# Fitting a minibinder to the helical face of a Gp49 family protein

A helix that mixes small alanines, aromatic rings and carboxylates along one face poses an awkward problem: a partner must cover the nonpolar stretches without stranding the polar groups between them. That was the situation on this target, a Gp49 family protein from Endozoicomonadaceae, where the site comprised a long helix and a neighbouring segment near the N-terminus. The starting design was a helical minibinder of 68 residues.

Target sequence: MGEQIDFDHEHIKKLIKSEKYIFHGMTTICILTLGFGHRLVGQGHCLSQHRYDKQIGKDAARADAMSQLYAKESYRLQYRPPVV

Starting binder: MSKSELIVKLAENQFEMIREFYEKTKLKDVVKGLISRYKTFMELNKDFLGKNYKKLEKKVKELEKEVQ

Structure prediction before any mutation:
């Protein structure tokens, strides 16, 4: 068994060490802090203030940051060196 | 697990996240943006997705119809 990482359905979530949210009007910023201090920033914009909800903003911003995390992780997997 | 197997699982996990987001929020415009990012993910990983590329593309088209 030469693998360094056990991949499961929770793998992507385990990469996230903390989440921080910044609210400014109807815009929400999500900052995902990863291992080794790397950060990803997602944003959510509500176009209608009649339907604005902080949780909706958080969910949108987080989904945007998560999309970036999936891309980042795919690059890591593509270029992962073999375990020696 | 091979790189291809890991990338396929990652692709499936991301699609499920997008669908769960749509089911929770019904925010069609946001989901359209997430789909656009996902298509880019699929293209960047096309060689590793192999036959799964077409399967995922079909799922994406189904979701696109739901959020039109």
């Amino acid at each position: 068994m030469g693998e360094q990482i056990d991949f499961d359905h929770e793998h992507i979530k385990k990469l996230i060490k903390s989440e921080k949210y910044i609210f400014h009007g109807m815009t929400t910023i999500c900052i995902l802090t990863l291992g080794f201090g790397h950060r990803l920033v997602g944003q959510g914009h509500c176009l209608s203030q009649h339907r604005y909800d902080k949780q909706i903003g958080k969910d949108a911003a987080r989904a945007d940051a998560m999309s970036q995390l999936y891309a980042k992780e795919s690059y890591r997997l593509q270029y992962r060196p073999p375990v020696v | 697990m091979s790189k291809s197997e890991l990338i396929v699982k990652l692709a499936e996990n991301q699609f499920e996240m997008i669908r769960e987001f749509y089911e929770k929020t019904k925010l069609k415009d946001v989901v359209k943006g997430l789909i656009s990012r996902y298509k880019t993910f699929m293209e960047l990983n096309k060689d590793f997705l192999g036959k799964n590329y077409k399967k995922l593309e079909k799922k994406v088209k189904e979701l696109e119809k739901e959020v039109q």

All structures and outcomes here were computed rather than measured, and real binding may differ.

The binder's first helix ran from target Gln78 and Phe7, past Tyr70, to Asp59, and its second helix returned along the site to target Gln78. Each mutant was made from the best design so far, the template, and compared with it. All replacements were in the binder, and target residues are identified as such.

## The N-terminal end of helix 1

The first mutant was Lys9→Ala, at a lysine that lay against target Phe7. The replacement was predicted to weaken affinity greatly, and the starting design remained the template. Ala9 still touched the ring, so the contacts alone did not explain the loss. Possibly the lysine's methylenes covered the phenylalanine better than a methyl group could.

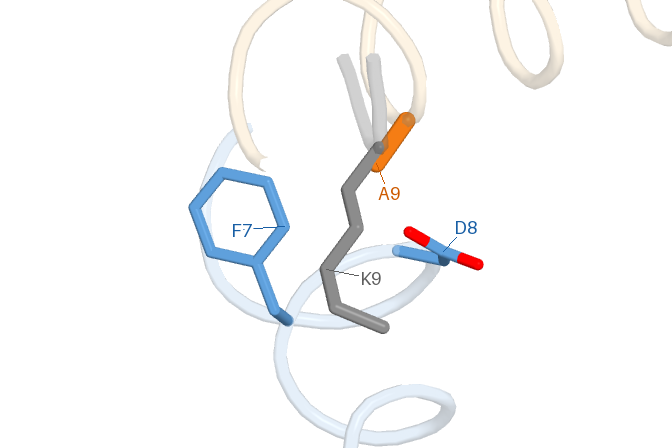
Lys9→Ala beside target Phe7 and Asp8, with the old side chain in gray, the new one in orange and target residues in blue. Each close-up shows one of several predicted models, with close polar atoms joined by dashes; the text follows the consensus of the predictions, so the two can differ.

Lys3→Tyr replaced a lysine that rested on target Gln78 and hydrogen-bonded to its backbone. The computed verdict was sharply reduced binding, and the mutant was dropped. It could not be placed reliably on the target, so the tyrosine's contacts were unknown. A rigid ring may have been a poor substitute for a flexible, charged donor.

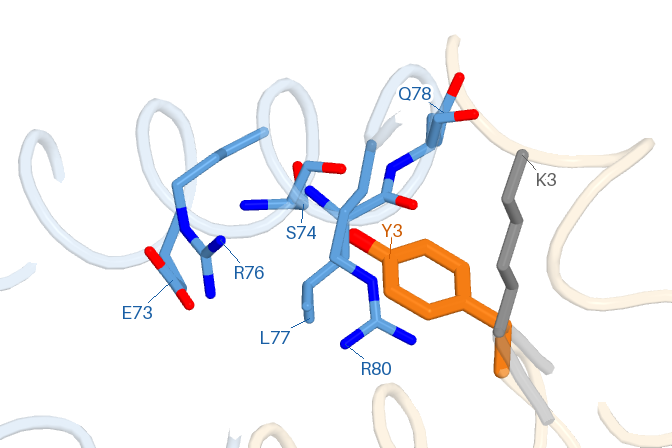
Lys3→Tyr superimposed on the template's pose, near target Leu77, Gln78 and Arg80.

Met1→Gln altered the residue just ahead of the helix, which only grazed target Phe7. With glutamine present, modelled binding appeared greatly diminished, so methionine stayed. No dependable arrangement of the complex emerged. Losing nonpolar cover near the ring might have mattered, but so faint a contact hardly explained so large an effect.

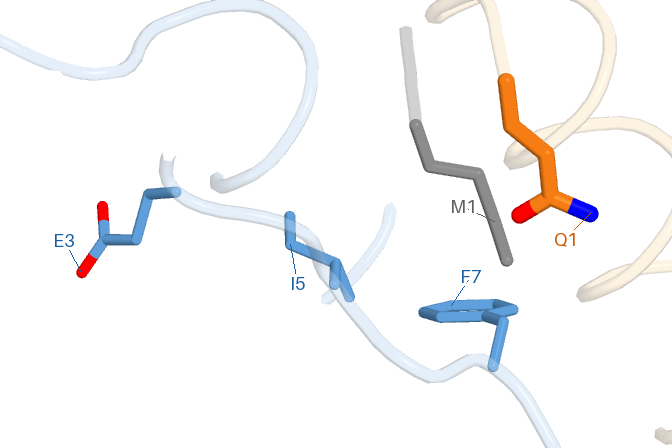
Met1→Gln with target Glu3, Ile5 and Phe7.

## Along the two contact helices

Leu6→Phe/Gln14→Arg changed two residues of helix 1: the leucine sat against target Phe7 and Leu77, and the glutamine against target Tyr70. Judged against the template, this mutant's predicted hold was far looser, and it was set aside. Its position on the target was uncertain. Extra bulk at 6 or a new charge at 14 could have been responsible.

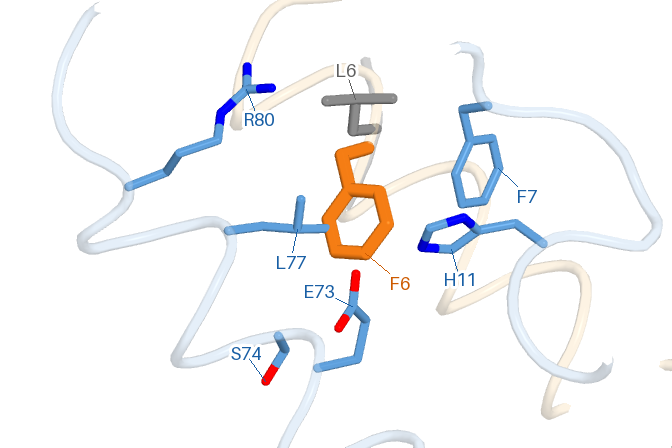
Leu6→Phe overlaid on the template's pose, among target Phe7, His11 and Leu77.

Lys24→Ala/Asn45→Leu involved opposite ends of the interface. Lys24, on helix 1, formed a salt bridge with target Asp59, while Asn45, on helix 2, hydrogen-bonded to target Ser74 and Gln78. With both replacements built in, the binder was expected to be a much looser partner, and neither was kept. There was no trustworthy pose to inspect. Neither new side chain could make those polar interactions, a plausible cause, though the two losses could not be weighed separately.

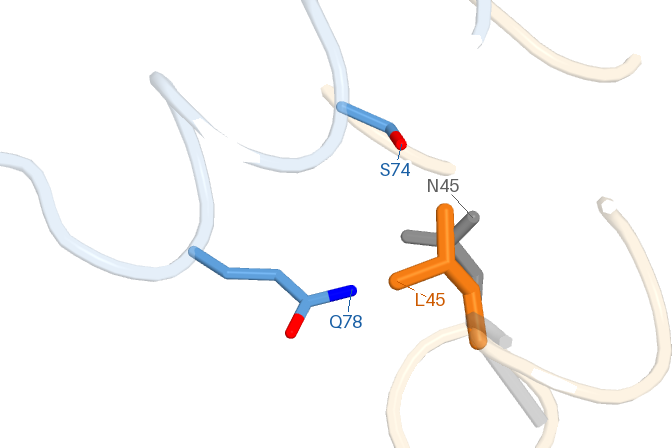
Asn45→Leu placed on the template's pose, beside target Ser74 and Gln78.

Lys9→Met/Met17→Arg replaced the lysine on target Phe7 and a helix 1 methionine that met target Met66. The pair rendered the binder far less potent in predicted binding, and was discarded. The binding geometry was unresolved. Arginine may have brought charge into a nonpolar contact, but position 9 had already proved sensitive on its own.

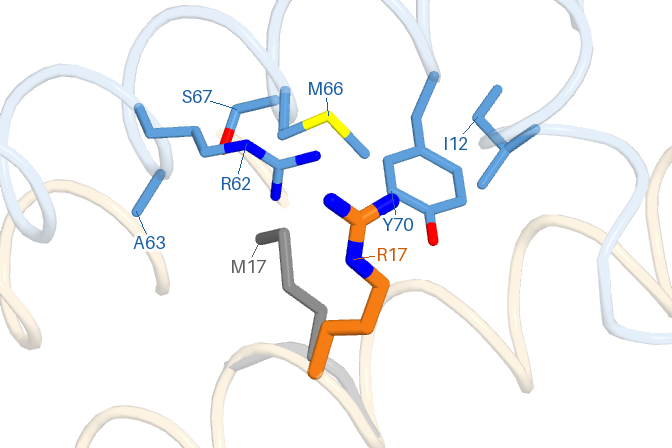
Met17→Arg superimposed on the template's pose, near target Arg62, Ala63, Met66 and Tyr70.

## Around target Gln78

Leu44→Val/Phe48→Trp changed two helix 2 residues that engaged target Gln78, Leu44 through a backbone hydrogen bond and Phe48 through packing. Computed affinity weakened severely, and the template stood. The mutant found no well-defined placement. Valine is β-branched and less comfortable in a helix, and tryptophan needs more room than phenylalanine, so either might have disturbed this corner.

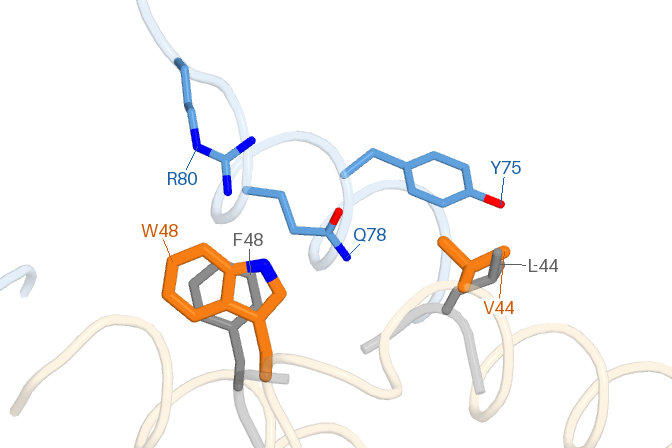
Leu44→Val/Phe48→Trp with target Tyr75, Gln78 and Arg80.

Lys3→Arg/Leu44→Phe revisited two hydrogen-bonding partners of target Gln78, one on each helix. The predicted verdict was improved binding, and this mutant became the template. Arg3 lay against target Leu77 and Gln78, although the lysine's hydrogen bond was not seen in this model. Phe44 kept its backbone bond and added packing against target Tyr75 and Gln78, while binder Asn13 gained a contact with target His9. Broader coverage of the end of the target helix probably helped, but neither replacement could be credited alone.

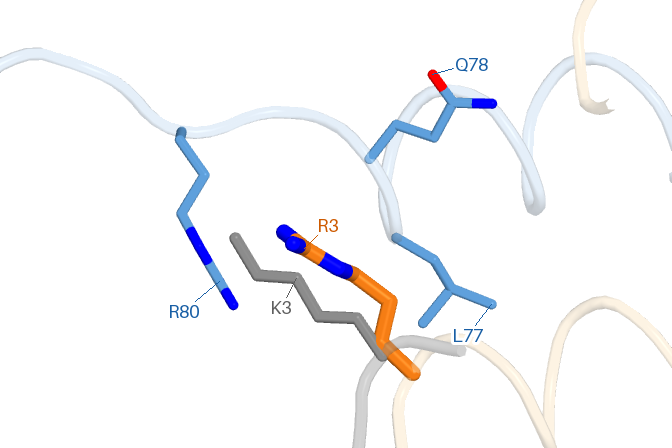
Lys3→Arg beside target Leu77, Gln78 and Arg80.

## The middle of the target helix

Glu5→Lys/Arg37→Asn reversed a helix 1 charge that brushed target Asp8 and removed a helix 2 arginine paired with target Asp64. In their presence, modelled binding appeared essentially unaffected, and the template was retained. Lys5 made no persistent contact, Asn37 only skimmed target Asp64 and Ser67, and binder Lys24 lost its packing against target Asp59. The arginine's salt bridge may have been worth little, as is common when water competes for both charges.

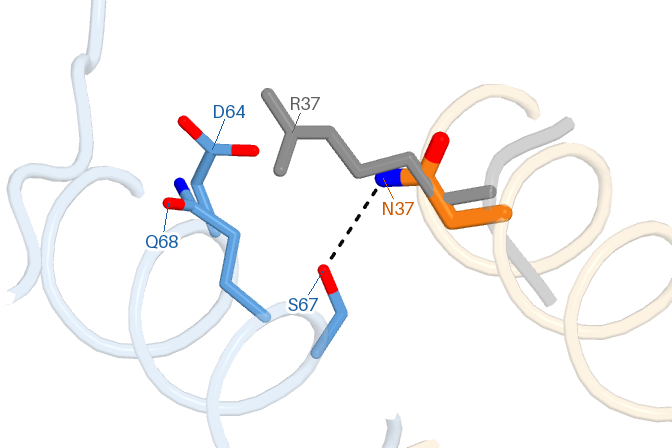
Arg37→Asn with target Asp64, Ser67 and Gln68.

Gln14→Tyr was a single replacement of the glutamine lying on target Tyr70. Compared with the template, the predicted hold was firmer, and Tyr14 was carried forward with Arg3 and Phe44. The tyrosine packed against target Ser67 and Tyr70 and hydrogen-bonded to the serine, and binder Met17 now reached target Tyr70 too. Tyrosine probably suited this spot because it offered a ring to the aromatic neighbour and a hydroxyl to the polar one.

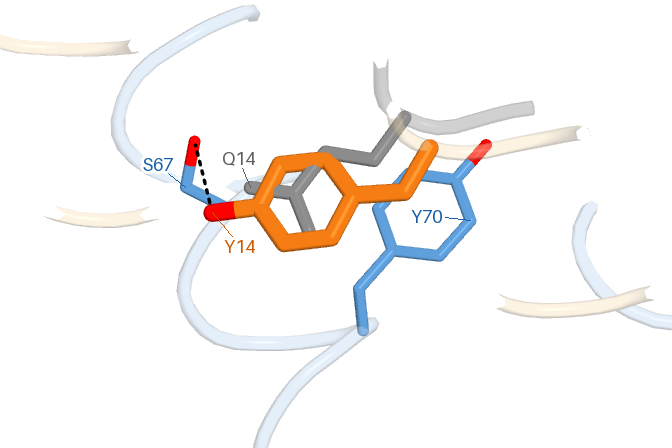
Gln14→Tyr beside target Ser67 and Tyr70.

Leu10→His/Tyr14→Leu exchanged that tyrosine, with its contacts to target Ser67 and Tyr70, and a leucine one turn away that nestled among target Tyr70, Glu73 and Ser74. So altered, the binder was predicted to be a far looser partner, and both replacements were rejected. No reliable complex was obtained. Histidine would have put polar atoms into a packed position, and leucine at 14 lacked both ring and hydroxyl, so either could have been costly.

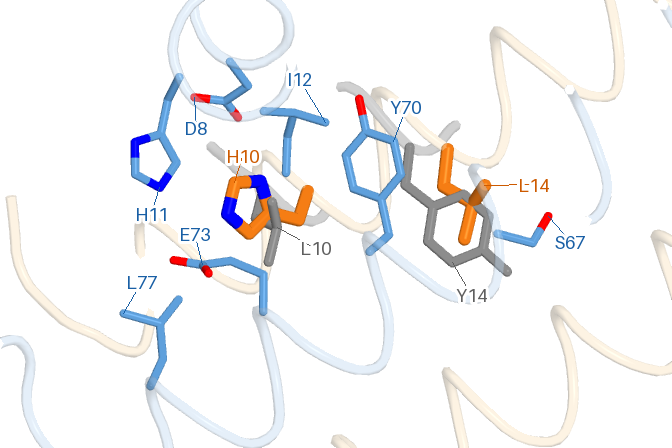
Leu10→His/Tyr14→Leu among target Ser67, Tyr70, Glu73 and Leu77.

## The flanks and ends of the interface

Leu6→Lys/Arg37→Gln replaced the leucine on target Phe7 and Leu77 and the arginine bridging to target Asp64. This rendered the binder neither much more nor much less potent in computed binding, and the template was unchanged. Lys6 touched the same two residues, presumably through its methylenes, and Gln37 hydrogen-bonded to target Asp64. Each seemed to preserve enough of its predecessor's role.

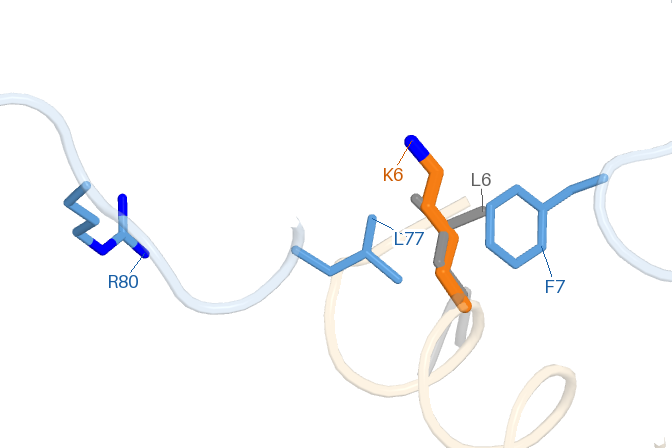
Leu6→Lys with target Phe7, Leu77 and Arg80.

Phe48→Tyr added a hydroxyl to the helix 2 ring resting on target Gln78. It left predicted affinity about as it was, and was not adopted. Tyr48 packed on the same glutamine, and binder Arg3 gained a hydrogen bond to the backbone of target Leu77. The shared ring probably did the useful work.

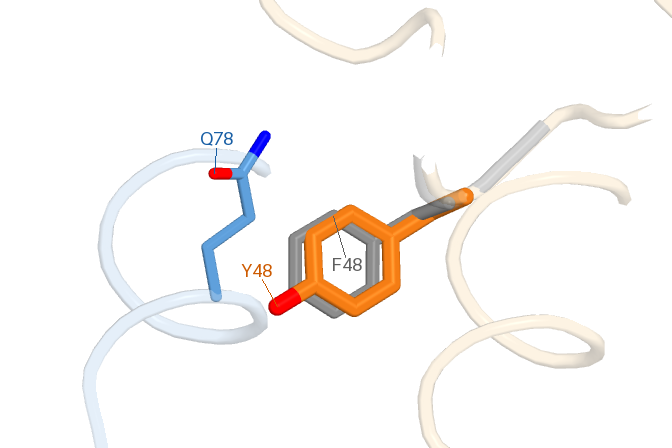
Phe48→Tyr beside target Gln78.

Asn13→Gly/Glu66→Ala trimmed two side chains. Asn13, on helix 1, touched target Tyr70 and hydrogen-bonded to the backbone of target Asp8, whereas Glu66, on helix 3, had no lasting contact with the target. The modelled verdict was roughly unchanged binding, so the template stayed. Gly13 hydrogen-bonded through its backbone to target Tyr70, and Ala66 remained unengaged. The new bond may have offset what was lost, or the asparagine may have contributed little.

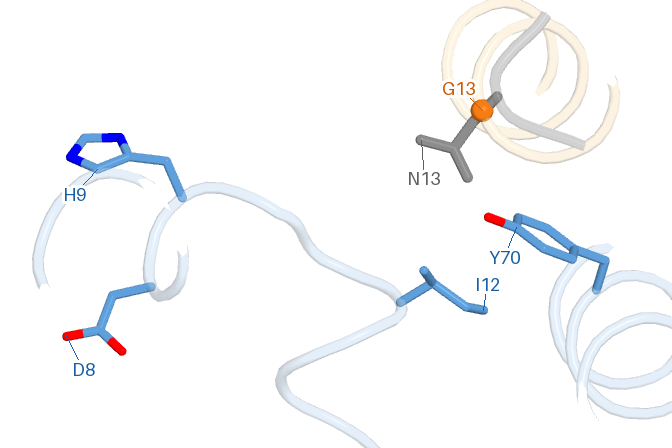
Asn13→Gly with target Asp8, His9, Ile12 and Tyr70.

Phe21→Ala/Lys24→Val altered the far end of helix 1, where the ring covered target Asp59, Ala60 and Ala63 and the lysine packed and paired with that aspartate. With both replacements present, predicted binding appeared little affected, and neither was taken forward. Ala21 scarcely reached target Ala63, and Val24 touched target Asp59 without a salt bridge. Binder Thr25 now met target Asp59 and Ala60, and binder Met17 met target Ser67, while Tyr14 lost its hydrogen bond to that serine. Repacking by neighbours may have compensated for the missing ring.

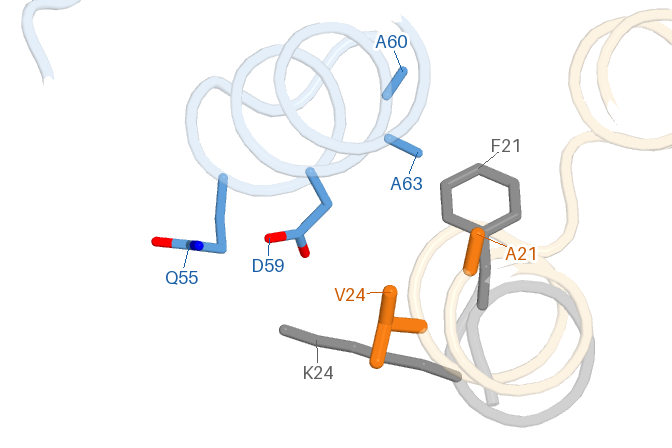
Phe21→Ala/Lys24→Val with target Gln55, Asp59, Ala60 and Ala63.

Leu6→Phe/Asn13→Ser returned to the leucine on target Phe7 and Leu77 and the asparagine between target Asp8 and Tyr70. Against the template, the computed hold was neither appreciably firmer nor looser, and the mutant was not kept. Phe6 retained the leucine's partners and added target Ile5 and His11. Ser13 packed against target Tyr70 and bonded to it through both backbone and side chain. Binder Arg3 gained a bond to the backbone of target Leu77 but lost its packing on target Gln78. The tolerance of Phe6 suggested that Arg14 had been the trouble in Leu6→Phe/Gln14→Arg, although the templates differed.

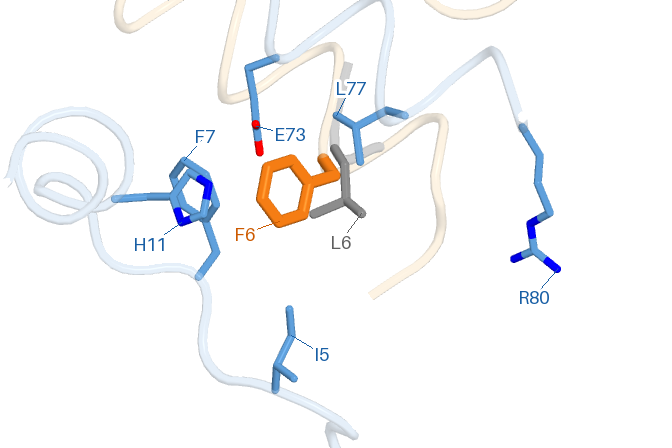
Leu6→Phe among target Ile5, Phe7, His11 and Leu77.

## The interface as a whole

The best design carried Lys3→Arg/Gln14→Tyr/Leu44→Phe. It was predicted to bind far better than the starting design, and its interface was modelled with confidence. In that complex Arg3 did hydrogen-bond to the backbone of target Gln78, though it also lay near the like charge of target Arg80.

Final binder: MSRSELIVKLAENYFEMIREFYEKTKLKDVVKGLISRYKTFMEFNKDFLGKNYKKLEKKVKELEKEVQ

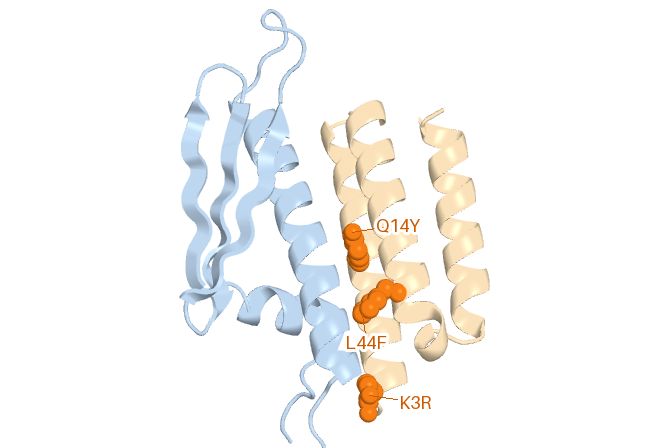
The whole final complex, with the target in pale blue, the binder in pale orange and the side chains of Lys3→Arg/Gln14→Tyr/Leu44→Phe as orange spheres.

The predictions favored a binder that covered two patches closely. Around target Ser67 and Tyr70, they favored nonpolar Leu10, Met17 and the unvaried Phe41, together with tyrosine at 14, the only replacement that helped when made alone. Around target Tyr75, Leu77 and Gln78, they favored arginine at 3 combined with phenylalanine at 44, a hydrogen-bonding asparagine at 45, and phenylalanine or tyrosine at 48. Beside target Phe7, Met1 and Lys9 were best left alone, while position 6 accepted leucine, lysine or phenylalanine, all of which offer substantial nonpolar surface.

The clearest things to avoid were glutamine at 1, tyrosine at 3 and alanine at 9. Histidine at 10, arginine at 14 or 17, leucine at 14 or 45, methionine at 9, valine at 44 and tryptophan at 48 were suspect, but were tried only in pairs. Positions 13, 21, 24 and 37 were more forgiving, and the salt bridge to either target Asp59 or target Asp64 could be given up in at least one mutant with little change in predicted binding.